# Substitutions in a minibinder against a peptidase A2 domain-containing protein

Our target was a bacterial peptidase A2 domain-containing protein.

Target sequence: MTVTQFDEKQWPDLTAFRNACLNEHINEMQRISDLAHHWYENENPKGIEMSELAKVFQAQHYAAENNLQALKTVIKDHPWTINYPWTAQRWLPITQAAYAHGDRTMINFLLDSGADPTLLVGPPDDLCNLCDMARHGGHNNLASELESIVDKRDTNA

Starting binder: MKTELEEMKENLKFMVRKVFPDKEVAEELSELVDKMNEEQADNFFLFLSELLSDIMYYRFFRR

In silico complex, binder last:
Amino acid sequence: MTVTQFDEKQWPDLTAFRNACLNEHINEMQRISDLAHHWYENENPKGIEMSELAKVFQAQHYAAENNLQALKTVIKDHPWTINYPWTAQRWLPITQAAYAHGDRTMINFLLDSGADPTLLVGPPDDLCNLCDMARHGGHNNLASELESIVDKRDTNA
Amino acid sequence: MKTELEEMKENLKFMVRKVFPDKEVAEELSELVDKMNEEQADNFFLFLSELLSDIMYYRFFRR
């Protein structure tokens, strides 16, 4: 059948997983599963394989952890990941970095690598720009510095 | 740094530890990840990615 369904028979110990979700107050497992598969099938830039999507996550992860060395390796081998959205909320490596730590060396590396500072992230009815993400992470000085390159509303399209 | 499946499993275990802070639970789920084939890992990756993203959004922006 499809991989979009949370099939209890495919998992060796779903009791442990279900209990872990309940302890974290994650009450909408089916909604999350449906959202993930809808995004993958209909909204992710089309045709990407799962092994390639793993590289998308790695770019996000290394940017968030401020691991510049590992990030450089991922971007060198997979430069397309720099602006490829992760999940239905469209996180980007640069928004991960701005939120998590705001390190200028990492931010500048991402910009120099082609990260588009004008892309919006978040759910469709609560979109955030790069400055918003820096502020959410508590990095207000970074947010102020970025305002000149971030266009919260682009009417010249 | 090895096969694509081994790399995927490392990514999954990292996500499991981010989503589930109880170390005993995270270790149990990590052992489940080790037993997965490619199809199971792919399905779990999609689910965990969206779950982690949802947690990041709601825990940090909207309490």

All the structures and binding effects here were predicted by computation, not measured.

## Trial 1

We began with aspartate 54 to glutamate, in the binder's third helix. The aspartate formed a salt bridge with target Arg31 and touched Ile32. The substitution was predicted to be neutral for binding, so the starting design remained our incumbent, the best so far. Glutamate lost Ile32 but kept the bridge, suggesting that charge mattered more than length.

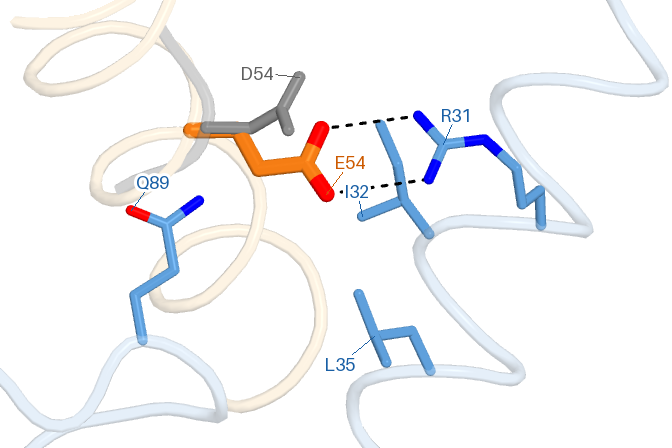
Aspartate 54 (gray, old) to glutamate (orange, new), with target Arg31 and Ile32 in blue. These views use one predicted model apiece and draw its polar contacts as dashes; the description keeps to bonds found in a majority of the models.

## Trial 2

Next came leucine 51 to tryptophan, a turn away, where leucine lay against target Ile26 and Ile32. In the prediction, this underperformed the incumbent. Tryptophan met target His25 instead, and the binder shifted, losing several hydrophobic contacts elsewhere. Perhaps the double ring was too bulky.

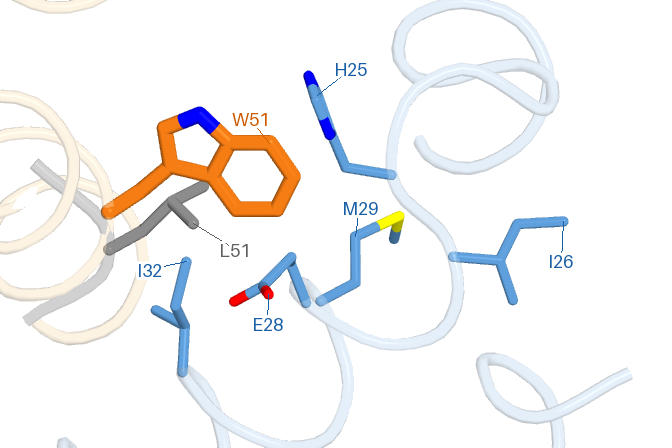
Leucine 51 to tryptophan, with target His25, Ile26 and Ile32.

## Trial 3

Phenylalanine 45 to methionine replaced a third-helix ring nestled among target Met50, Leu53, Ala54 and Phe57. With methionine in place, the binder was expected to bind far worse. No reliable bound arrangement emerged. A flexible chain, though hydrophobic, probably could not fill the space as the flat ring had.

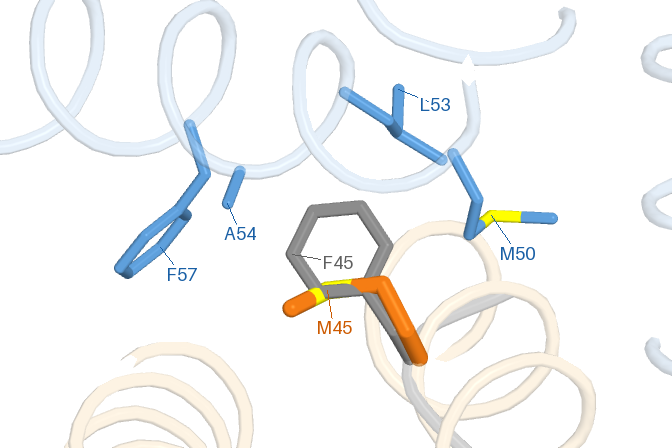
Phenylalanine 45 to methionine, with target Met50, Leu53 and Phe57.

## Trial 4

In the second helix, leucine 32 to asparagine changed a residue touching target Pro12. The predicted effect on binding was neutral. Asparagine rested against target Asp13, while binder Ser53 lost its hydrogen bond to target Trp91. Position 32 apparently tolerated a polar side chain.

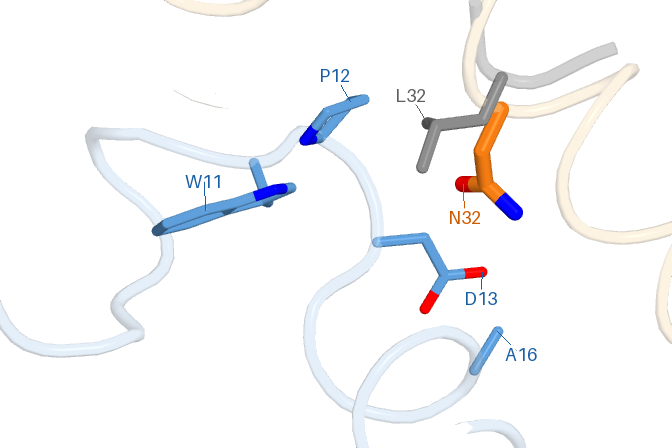
Leucine 32 to asparagine, with target Pro12 and Asp13.

## Trial 5

What about phenylalanine 47 to glutamate? This third-helix ring contacted target Phe17, Met29, Ile32 and Ser33. As modelled, the variant roughly matched the incumbent and was not kept. Glutamate hydrogen-bonded to target Ser33 and His37, and binder Leu51 reached target Met29, possibly compensating for the missing ring.

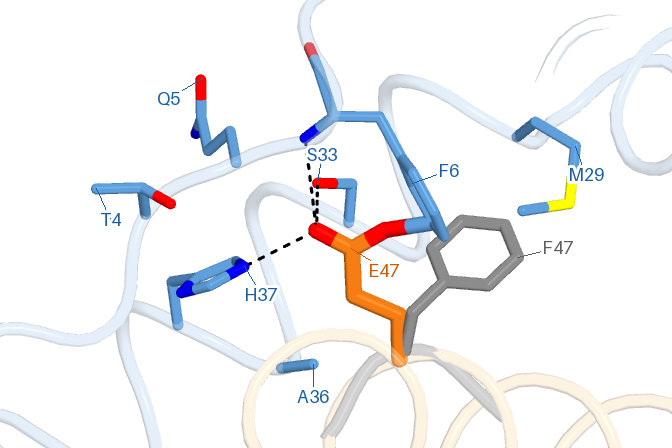
Phenylalanine 47 to glutamate, with target Met29, Ser33 and His37.

## Trial 6

Phenylalanine 45 to tryptophan brought us back to the ring among target Met50, Leu53, Ala54 and Phe57. With this substitution, expected binding was far weaker. The binder could not be placed with confidence. Taken with methionine, that suggested a hydrophobic site closely fitted to phenylalanine's shape.

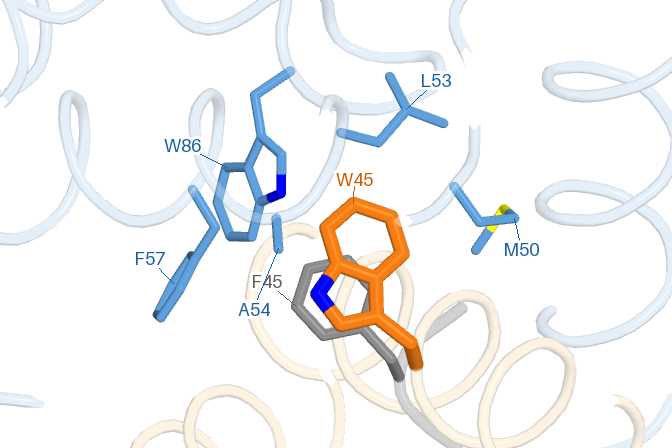
Phenylalanine 45 to tryptophan, with target Met50, Phe57 and Trp86.

## Trial 7

Farther along that helix came serine 53 to aspartate. The serine hydrogen-bonded to target Thr87, Gln89 and Trp91. This was predicted to be highly detrimental to binding, and it left no dependable pose. Aspartate's charged side chain could not donate a hydrogen bond as a hydroxyl could, and was probably costly to bury.

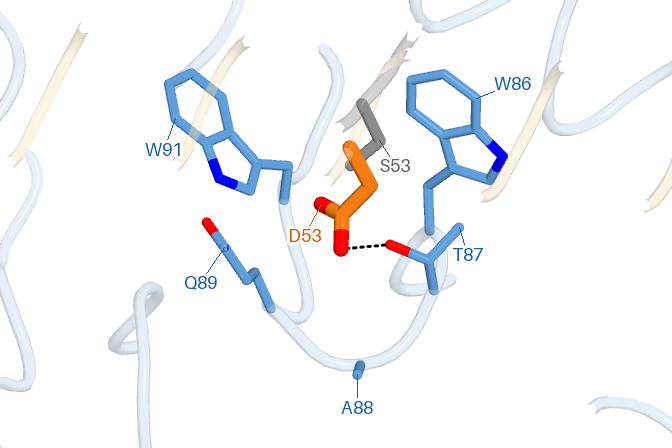
Serine 53 to aspartate, with target Thr87, Gln89 and Trp91.

## Trial 8

Glutamate 50 to aspartate shortened a third-helix side chain that lay along target Ile32, Leu35, Ala36 and Ala88, hydrogen-bonding to the Ala88 backbone. The computed result fell far below the incumbent, with no convincing placement. Since the charge was unchanged, reach was the likely issue.

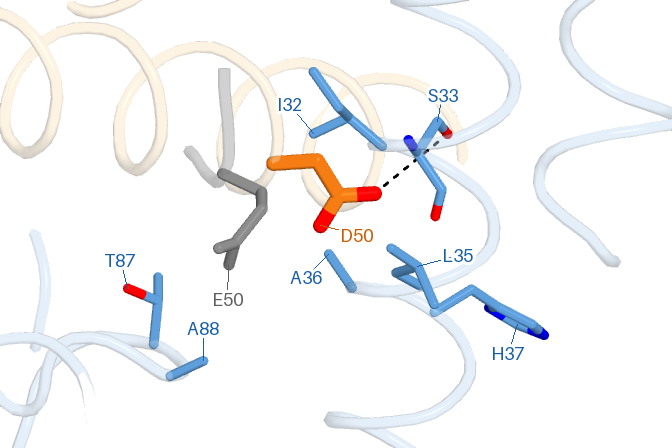
Glutamate 50 to aspartate, with target Ile32, Leu35 and Ala88.

## Trial 9

Over in the first helix, phenylalanine 14 to isoleucine replaced a ring touching target Phe57 and His61. With isoleucine, the design was expected to bind better, and it became the incumbent. Both partners remained. Elsewhere, binder Phe47, Leu51 and Met56 gained target Phe6, His25 and Trp86, respectively, while binder Ser53 lost its bond to target Trp91. The local contacts did not explain the gain; perhaps the smaller residue let the helices settle differently.

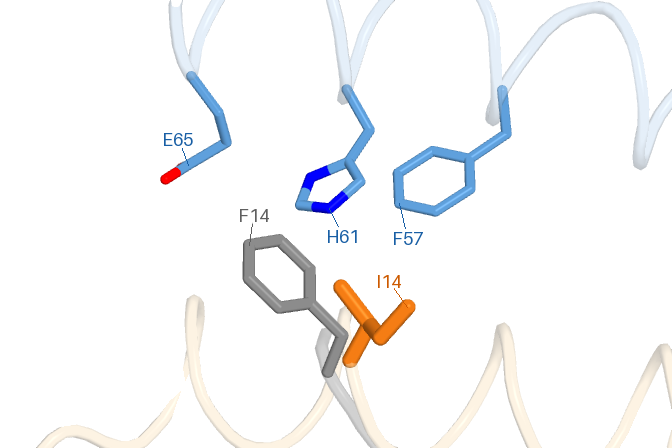
Phenylalanine 14 to isoleucine, with target Phe57 and His61.

## Trial 10

Then came leucine 51 to tyrosine, with the leucine now against target His25 and Ile32. The substitution was predicted to be neutral and was set aside. Tyrosine kept both contacts, so a single ring apparently fitted where tryptophan had shifted the binder.

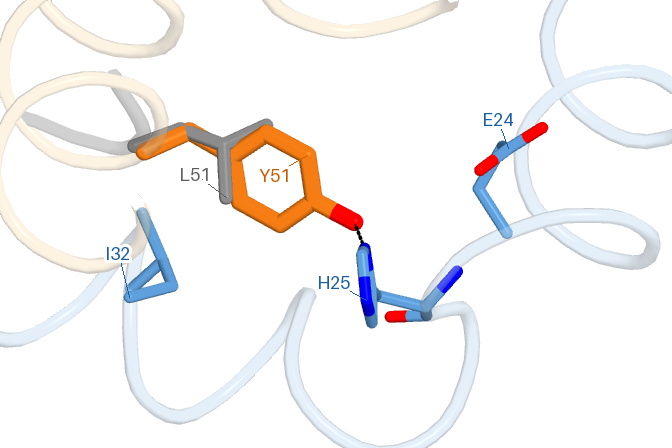
Leucine 51 to tyrosine, with target His25 and Ile32.

## Trial 11

Serine 53 to glutamine lengthened a residue that, in this incumbent, touched and hydrogen-bonded to target Thr87. The modelled variant underperformed the incumbent. Glutamine contacted target Trp86, Thr87, Gln89 and Trp91 and bonded to Gln96, but the binder moved, giving up contacts at target Phe17, Ala20 and His25. Making room locally seemed to cost packing elsewhere.

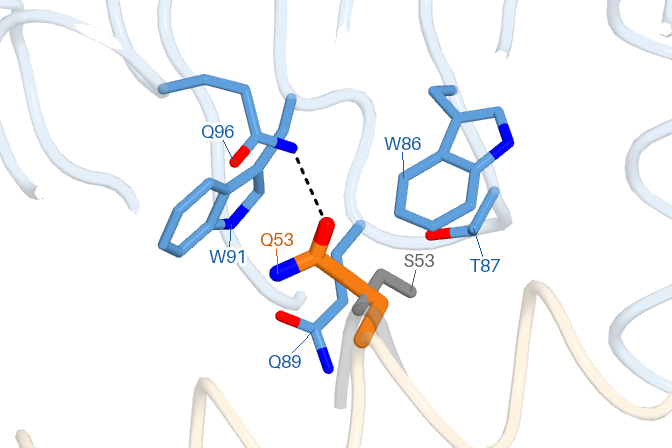
Serine 53 to glutamine, with target Thr87, Trp91 and Gln96.

## Trial 12

Methionine 36 to proline altered a binder loop residue resting on target Trp11. With proline there, the design was expected to bind far worse. Its position on the target became uncertain. Besides removing methionine's long side chain, proline may have distorted the loop leading into the third helix.

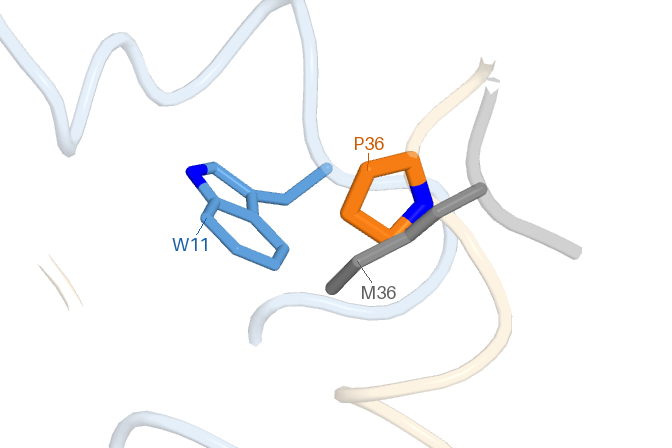
Methionine 36 to proline, overlaid on the earlier design's pose, with target Trp11.

## Trial 13

Just beyond the third helix came tyrosine 57 to aspartate. Tyrosine lay against target Gln89, Pro123 and Asp126, hydrogen-bonding to the last. The change was predicted to harm binding greatly. Aspartate retained only Gln89. Losing the ring probably hurt, as might bringing a negative charge near target Asp126.

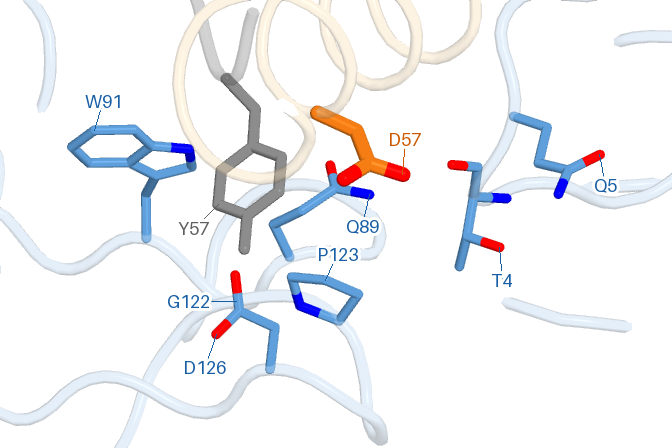
Tyrosine 57 to aspartate, with target Gln89, Pro123 and Asp126.

## Trial 14

Glutamate 39 to glutamine removed a charge early in the third helix, at a residue with no consistent target partner. In the prediction it came about level with the incumbent, which stayed. Glutamine found no lasting partner either, so the charge seemed to matter little.

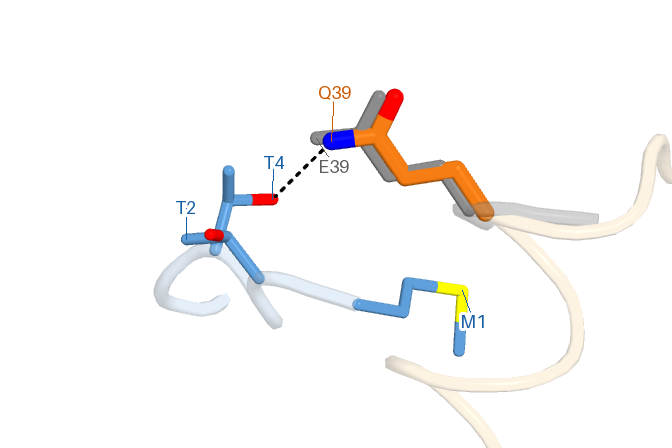
Glutamate 39 to glutamine, with target Met1, Thr2 and Thr4.

## Trial 15

In the binder's tail, phenylalanine 60 to arginine changed another residue then lacking a stable target contact. With arginine, expected binding improved, and we had a new incumbent. Arginine lay against target Tyr99, Met133 and His136, and binder Asn11 gained a hydrogen bond to the backbone of target Ala54. A long, positively charged side chain may have suited those aromatic neighbours.

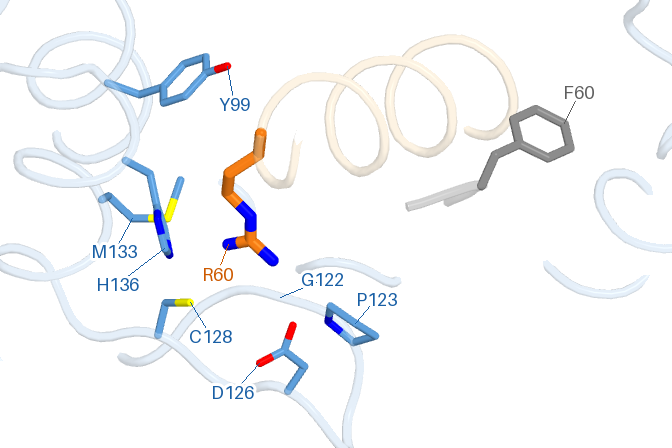
Phenylalanine 60 to arginine, the old binder overlaid on the new pose, with target Tyr99, Met133 and His136.

## Trial 16

Leucine 52 to phenylalanine enlarged a third-helix residue touching target Trp86. As computed, it fell behind the incumbent. The ring kept Trp86 and added target Phe57, but binder Leu51 lost target Ile26, and binder Ser53 lost its bond to target Trp91. The extra bulk plausibly unsettled its neighbours.

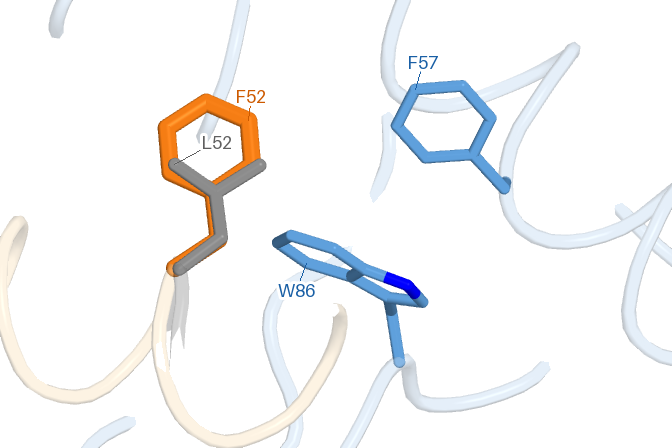
Leucine 52 to phenylalanine, with target Phe57 and Trp86.

## Trial 17

Asparagine 43 to serine trimmed a third-helix residue lying against target Trp11. This was predicted to benefit binding and was carried forward. Serine hydrogen-bonded to the backbone of target Thr4 and Phe6. Its short side chain probably put the hydroxyl at a suitable distance from that loop.

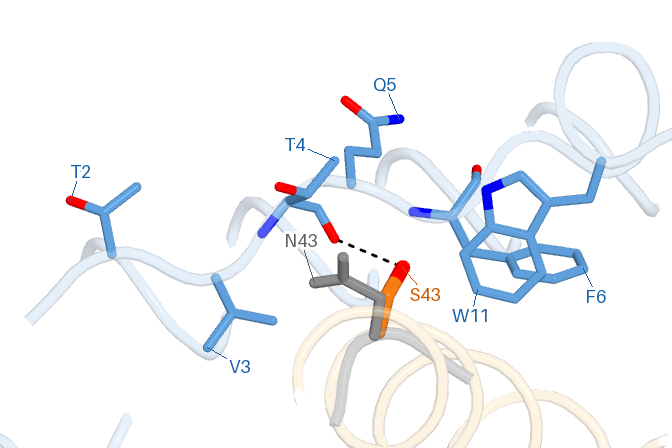
Asparagine 43 to serine, with target Thr4, Phe6 and Trp11.

## Trial 18

Leucine 51 to lysine put a charge where leucine touched target Ile32. The variant was predicted to underperform the incumbent. Lysine held no persistent contact, and binder Ser43 and Phe44 both lost target Phe6. Unlike leucine or tyrosine, it seemed poorly suited to this hydrophobic surface.

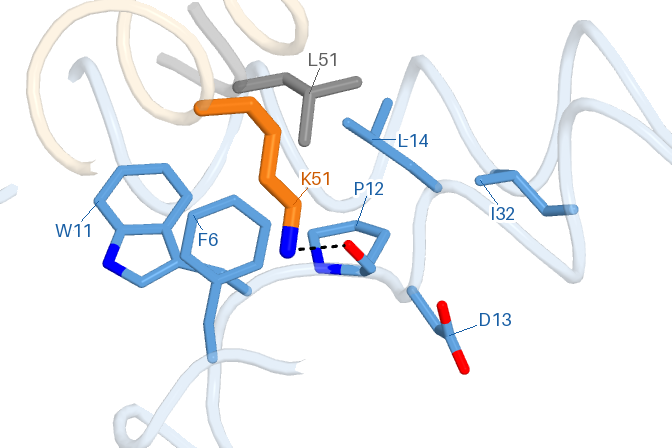
Leucine 51 to lysine, with target Phe6 and Ile32.

## What the predictions favored

The best design combined phenylalanine 14 to isoleucine, phenylalanine 60 to arginine and asparagine 43 to serine. It was predicted to bind far better than the start, with a confidently modelled interface.

Final binder: MKTELEEMKENLKIMVRKVFPDKEVAEELSELVDKMNEEQADSFFLFLSELLSDIMYYRRFRR

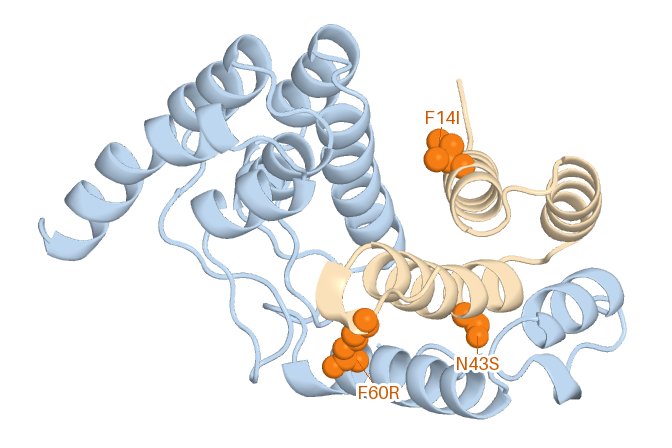
The final complex, with the target pale blue, the binder pale orange and the substituted side chains as orange spheres.

So what did this target want? The predictions favored a closely fitted third helix on the binder: phenylalanine at 45 for the hydrophobic patch, glutamate's reach at 50, and small hydroxyls at 43 and 53 for the target's loops, followed by tyrosine at 57. They preferred leucine at 52 and isoleucine at 14 to phenylalanine. They also favored arginine at 60, although its contacts did not persist in the final model, leaving the reason uncertain.

Binder positions 32, 39, 47 and 54 each tolerated the one alternative tried, and 51 accepted tyrosine. The predictions argued against tryptophan or lysine at 51, proline at 36, reshaping 45, shortening 50, enlarging 53, and aspartate at 53 or 57. Extra local contacts were worth little when the rest of the interface loosened.